Client: What is the target, and where does the binder sit?

Consultant: It is desulfoferrodoxin from an Anaerolineae bacterium, possibly a single domain. The site consists of strands and their adjoining loops. Every structure and outcome here is a prediction, with no laboratory measurement behind it.

Client: The target sequence is: MEELFKKVNRVQDPTNLQGLEVKHAPVFRLPEVVKAGEPFTLKVTIGQTPHGMEGKHHIEWLDLYAGEVFLAHILFSPVLPRAEVEVPLVLDESTTLRARSLCNLHGVWEGTREVVVQ

The starting binder, a 94-residue minibinder and our first baseline, is: GKARLPGPAIIVQIAVRKKNFKLSDREIEGVIDELLDLAGPYLERYEPYRERIREAIREELRAARGRDPDEPDRKVTVYARLPGVTFVFVVHFV

Folding the sequences together gives this model.
């Protein structure tokens, strides 16, 4: 518990999630083709399926970056919302999407996704 | 998906237990209060815009009353584009 809050917890292998990664890794869903200058919807879910949102154990926030450019800080109320968000984006060039989320019991978790922009 | 994020955003996401979209005026004010409470510290420098934000959310939640109760898209999203940040308020109807 305390060890998890002393660092940013990073997904080791995004194609093979293990342990706490299964419920905490940010998972990115986006169209197969992303064209420069054209809006698309990014969906980010915390966990392979949405993490629980109970009052005692839930996701508090999610940060999103494209490369080094800050995109959004997402705030969730507990209980009724799911641990996921849809964000409309425009990208002008290929980049690494980066997400960090805070679980109030299990710390901050980071995942990345390479996006090729045509 | 019409909106573009031209700069940094603060996205505030809540849900209400309501199977249709017909929130009463009292319920709408409660939802606005919950959204702005959650946004709290991030709105401090934008105090002059607070009442305009309330009215924008109110208008969208009132308009939502006319939506088909069975439609699959179960959210109302309100964009408030302020200097240096966009606030995005999302209310899920569950």
């Amino acid at each position: 518990m305390e060890e998890l809050f002393k660092k940013v917890n990073r997904v080791q292998d995004p194609t093979n999630l293990q342990g706490l990664e299964v419920k905490h890794a940010p998972v990115f869903r986006l169209p197969e083709v992303v064209k420069a200058g054209e809006p698309f919807t990014l969906k980010v879910t915390i966990g392979q399926t949405p993490h629980g949102m109970e009052g005692k154990h839930h996701i508090e926030w999610l940060d999103l970056y494209a490369g080094e450019v800050f995109l959004a800080h997402i705030l969730f109320s507990p209980v009724l919302p799911r641990a996921e968000v849809e964000v409309p984006l425009v990208l002008d060039e290929s980049t690494t999407l980066r997400a960090r989320s805070l679980c109030n019991l299990h710390g901050v978790w980071e995942g990345t996704r390479e996006v090729v922009v045509q | 998906g019409k909106a573009r994020l031209p700069g940094p955003a603060i996205i505030v996401q809540i849900a209400v237990r309501k199977k249709n979209f017909k929130l009463s005026d009292r319920e709408i004010e409660g939802v606005i209060d919950e959204l702005l409470d959650l946004a709290g510290p991030y709105l401090e420098r934008y105090e002059p815009y607070r009442e305009r934000i309330r009215e924008a959310i109110r208008e969208e939640l009132r308009a939502a009353r006319g939506r088909d109760p069975d439609e699959p898209d179960r959210k109302v999203t309100v964009y408030a584009r302020l200097p240096g940040v966009t606030f995005v308020f999302v209310v899920h109807f569950v």

The first step is V12S/A15H, in the binder's first strand. V12 grazes target L75, and A15 rests against target L80 and P81. Is this likely to make the binder stickier?

Consultant: No, likely far less sticky. The new residues keep those partners, but binder Q13 loses target F76. Serine may weaken the strand, or histidine may crowd the target's loop.

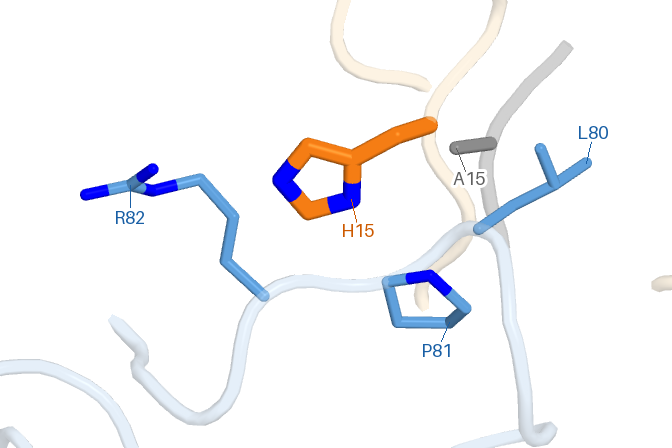
A15H beside target L80, P81 and R82, with the old side chain gray, the new one orange and target residues blue. These views use one predicted model apiece and draw its polar contacts as dashes; the discussion ignores those that don't recur across predictions.

Client: In P6L/L38M, loop residue P6 has no steady partner, while L38, in the first helix, lies against target L75, F76 and S77. Gain, loss, or wash?

Consultant: A predicted gain, making this the baseline. L6 stays free and M38 keeps the same partners. Binder H92 picks up target L80, while binder A15 and R17 lose P81 and L80, respectively. Flexible methionine may fit better, though either substitution could be responsible.

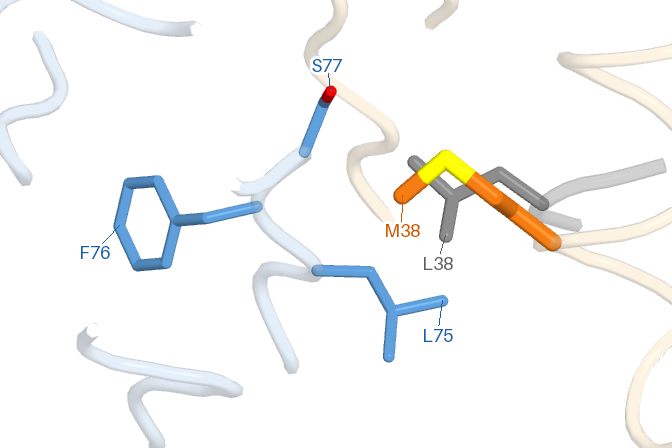
L38M with target L75, F76 and S77.

Client: Next is A9I/Y42T. First-strand A9 pairs its backbone with target L71 and H73. Y42, in the first helix, hydrogen-bonds to H73 and leans on it and L75. Does recognition improve?

Consultant: No, predicted recognition worsens sharply, and the binder's placement becomes uncertain. Isoleucine may crowd the paired strands, and threonine lacks tyrosine's reach.

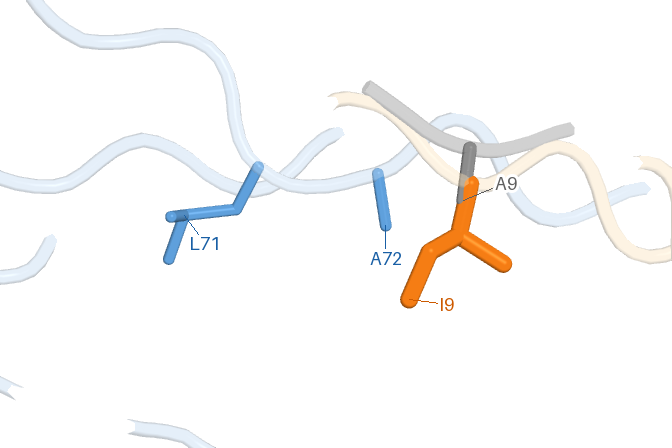
A9I with target L71 and A72.

Client: Say we engineer in V16A, at a first-strand position without steady target contact. Gain, loss, or no real change?

Consultant: A predicted gain, so it joins the baseline. A16 has no partner either, but binder Q13 adds a backbone hydrogen bond to target S77, and binder H92 reaches target P81. The smaller side chain may let the strand settle better.

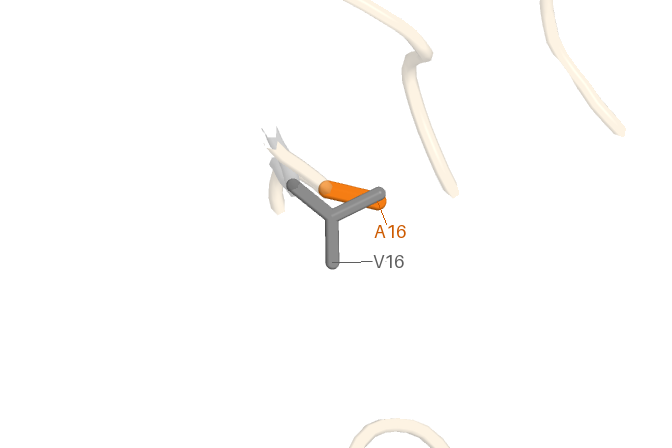
V16A, with no target residue close enough to draw.

Client: Categorise R4Q/D73S, both in binder loops. R4 contacts target V90, including backbone pairing, and forms a salt bridge with target D92. Binder D73 sits near the like-charged target E86.

Consultant: Affinity-reducing, as modelled. Q4 only rests against V90, S73 has no steady partner, and the contacts gained with V16A disappear. Any relief from repulsion apparently fails to cover these losses.

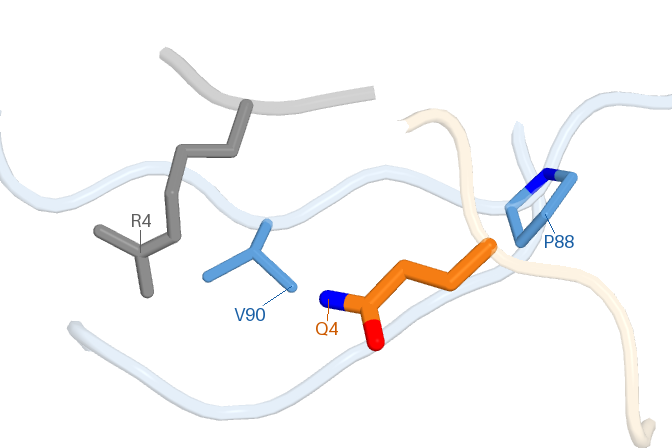
R4Q with target P88 and V90, the old binder laid onto the new pose.

Client: Consider A9V/Q13K. Besides its backbone pairing, A9 touches target A72. First-strand Q13 pairs with target L75 and S77, lies against F76 and hydrogen-bonds to E84's backbone. Does binding beat the baseline?

Consultant: No, predicted binding weakens greatly, with no reliable placement. Valine adds branching in a close fit, and lysine swaps a neutral amide for a charge. Either might disrupt the pairing.

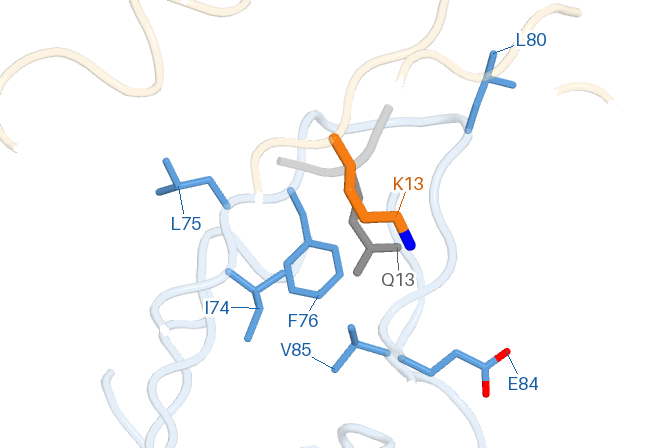
Q13K with target L75, F76, E84 and neighbours.

Client: G66, in the second helix, makes no lasting target contact. Is G66T likely to be stickier?

Consultant: No, likely unchanged, and the baseline stays. Threonine also remains off the interface, presumably explaining the tolerance.

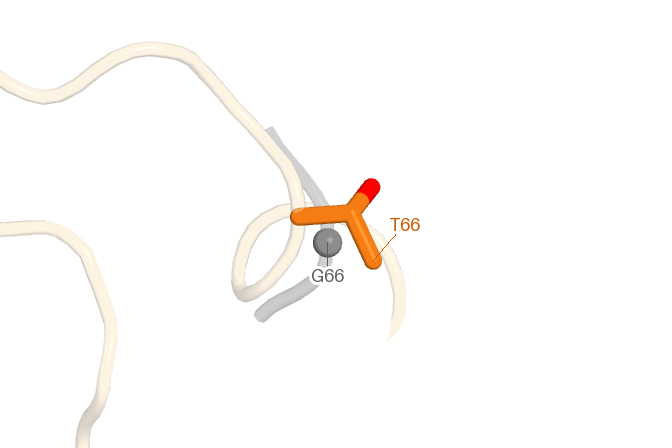
G66T, with no target residue within drawing range.

Client: A quick check on E44R, in the first helix, where glutamate has no regular target partner: gain, loss, or wash?

Consultant: A predicted wash, so it is not kept. Arginine finds no partner either, so the charge reversal probably matters little.

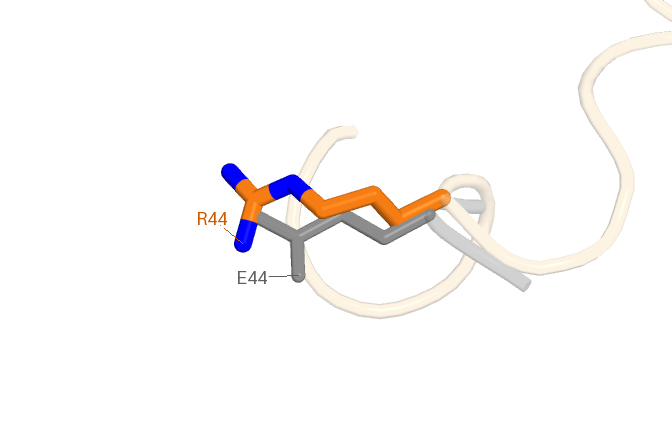
E44R, with no target residue near enough to show.

Client: In K2N/Y79L, loop residue K2 pairs its backbone with target D92, and second-strand Y79 brushes target P88. Is recognition better?

Consultant: No, predicted recognition is far worse, and the pose is unresolved. The contacts don't readily explain this, since asparagine could retain the backbone bond. Losing the tyrosine ring might unsettle the binder's fold.

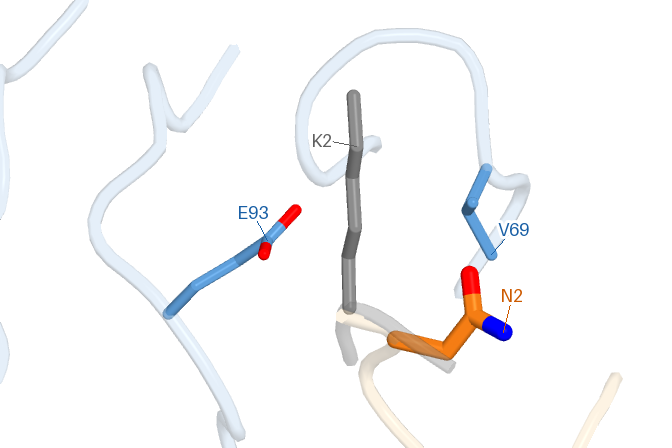
K2N with target V69 and E93.

Client: Suppose we try K2R/A9V, where K2 pairs with target D92 and A9 meets target L71, A72 and H73. Gain, loss, or no real change?

Consultant: A large predicted loss, with no dependable pose. Arginine preserves the charge, so suspicion falls on the recurring valine, although it is not tested alone.

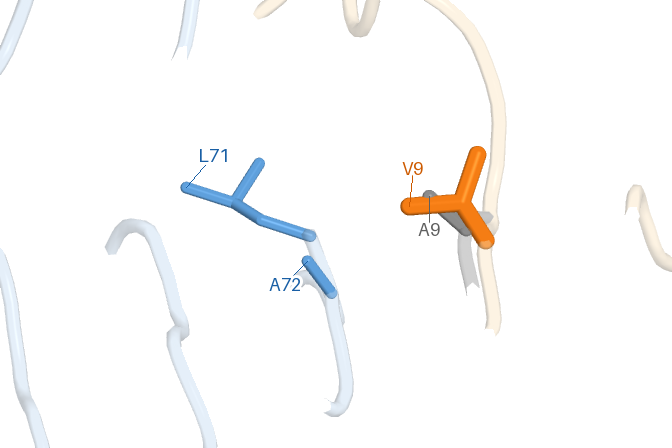
A9V with target L71 and A72.

Client: How would you categorise L5P/Y42F? Loop residue L5 nestles against target P88 and L89, and Y42 touches target H73 and L75, hydrogen-bonding to the histidine.

Consultant: Predicted to be affinity-reducing. P5 only skims P88, while F42 keeps both neighbours but lacks the hydroxyl for that bond. Lost nonpolar contact and the lost bond could each contribute.

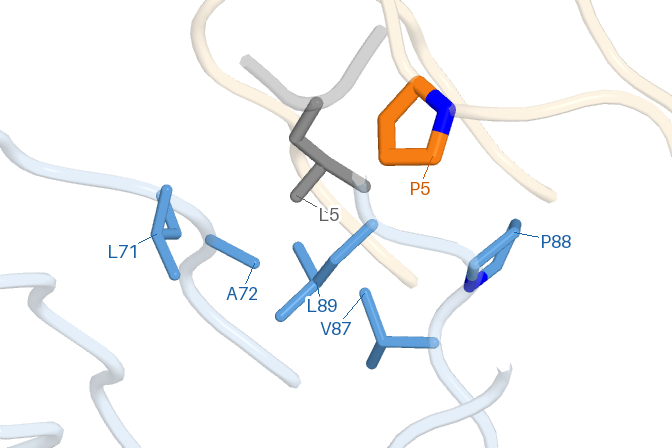
L5P with target V87, P88, L89 and neighbours.

Client: M38 covers target L75, F76 and S77. Does M38D bring stronger binding than the baseline?

Consultant: No, modelled binding is much weaker, and no convincing placement emerges. This lone substitution suggests that a short, charged side chain is poorly suited to a largely nonpolar patch.

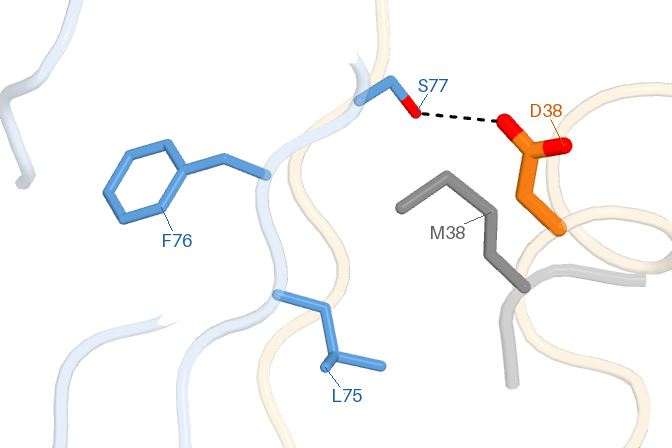
M38D with target L75, F76 and S77.

Client: Now R4K/I11N. R4 engages target V90 and D92. First-strand I11 sits against target A72, I74 and V85 and pairs its backbone with H73 and L75. Likely stickier?

Consultant: No, likely far less sticky, with the pose in doubt. Lysine retains the charge, so placing polar asparagine among nonpolar side chains seems the likelier cause.

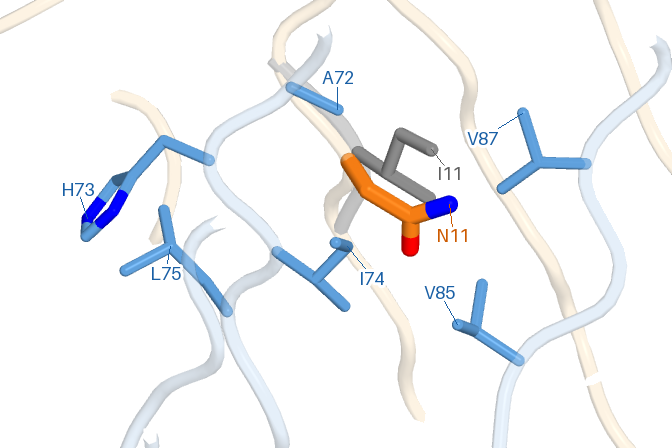
I11N with target A72, I74, V85 and neighbours, the variant laid onto the earlier design's pose.

Client: With R4E/A15I, we replace the arginine bridging to target D92 and a first-strand alanine lightly touching target S77, V79 and L80. Gain, loss, or wash?

Consultant: A large predicted loss, leaving the placement unsettled. Glutamate may repel D92, and isoleucine, like histidine earlier, may be too bulky at position 15.

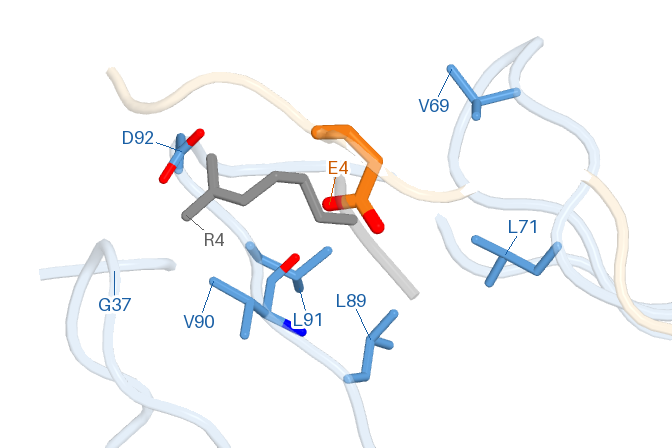
R4E with target V90, D92 and neighbours, the variant laid onto the earlier design's pose.

Client: A9 meets target L71, A72 and H73, while Y42 meets H73 and L75. Does A9E/Y42E improve recognition?

Consultant: No, predicted recognition falls steeply, with no trustworthy pose. Both glutamates would bring charge into close-fitting surroundings, and position 9 again grows larger.

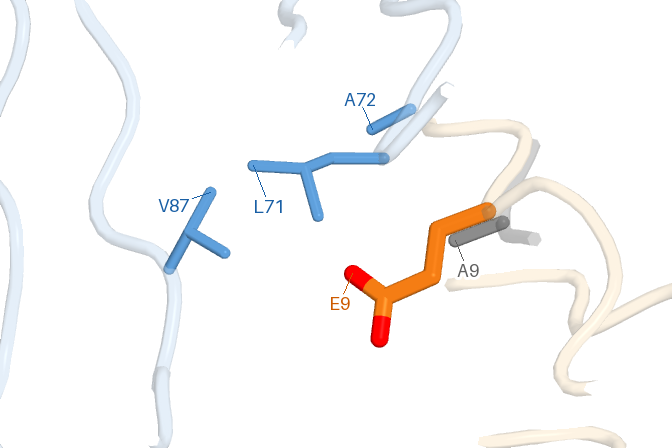
A9E with target L71, A72 and V87, the variant laid onto the earlier design's pose.

Client: Say we introduce Y46F, at a loop position lacking steady target contact. Gain, loss, or no real change?

Consultant: No real change is predicted, so the baseline stands. F46 stays off the target, and binder A9 loses its contact with target A72. This hydroxyl appears dispensable.

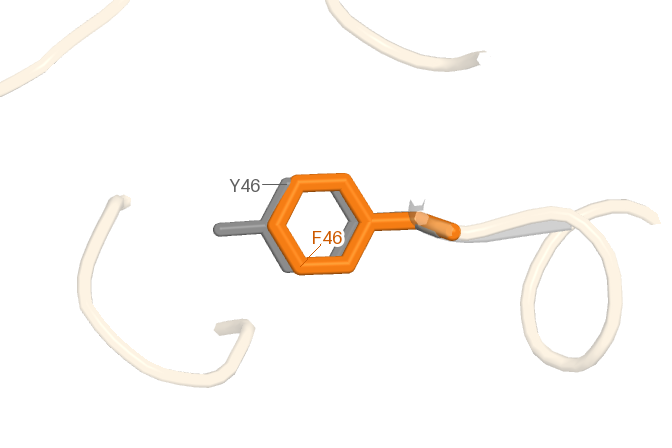
Y46F, with no target residue close enough to draw.

Client: Categorise I10V, where the first-strand isoleucine presses against target H73.

Consultant: Affinity-reducing, by prediction. Valine only grazes target H73 and L75, and the contacts gained with V16A vanish. Removing a single carbon seems to loosen the fit further along the strand.

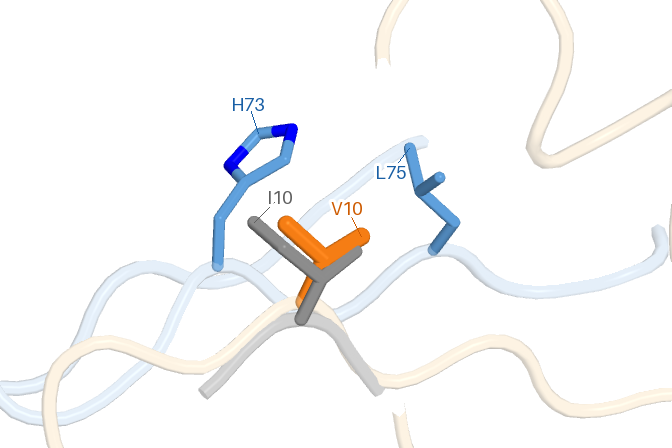
I10V with target H73 and L75.

Client: In R4H/I14Y, R4 engages target V90 and D92, and first-strand I14 rests on target S77. Is binding stronger than the baseline?

Consultant: No, predicted binding roughly matches it, so neither is kept. H4 brushes target L89 and V90, and Y14 brushes S77 and L80. Binder L5 gains target P39 and binder A15 settles against L80, while binder H92 loses P81. These shifts may offset the missing salt bridge.

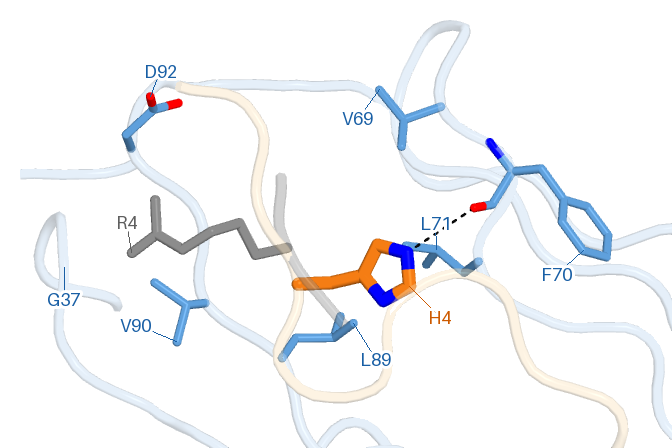
R4H with target L89, V90, D92 and neighbours.

Client: Which design comes out best?

Consultant: The one carrying P6L/V16A/L38M, predicted to bind far better than the start, with a confidently modelled interface.

Its sequence is: GKARLLGPAIIVQIAARKKNFKLSDREIEGVIDELLDMAGPYLERYEPYRERIREAIREELRAARGRDPDEPDRKVTVYARLPGVTFVFVVHFV

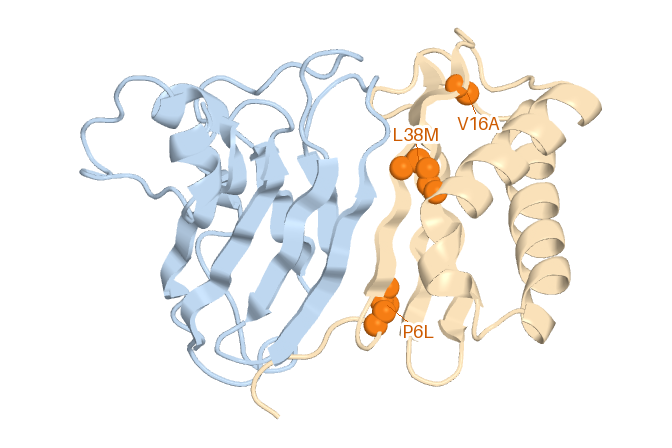
The whole final complex, with the target pale blue, the binder pale orange and side chains that differ from the start as orange spheres.

Client: What does this target want from a binder?

Consultant: The predictions favor a strand pairing along target L71 to S77 through binder A9, I11 and Q13. They favor small residues at binder positions 9, 15 and 16, isoleucine at 10, a nonpolar side chain at 11 and glutamine at 13. From the helix, they favor methionine at 38 over target L75 and F76, and tyrosine at 42 bonding to target H73.

At the edges, binder L5 supplies nonpolar contact with target P88 and L89, and binder R4 bridges to target D92, though that bridge appears replaceable. The predictions discourage bulk at 9 and 15, shortening at 10, a polar residue at 11 and negative charge at 4, 9, 38 or 42. Of these preferences, only those at 10 and 16 and the penalty for aspartate at 38 rest on single substitutions; the others are inferred from pairs.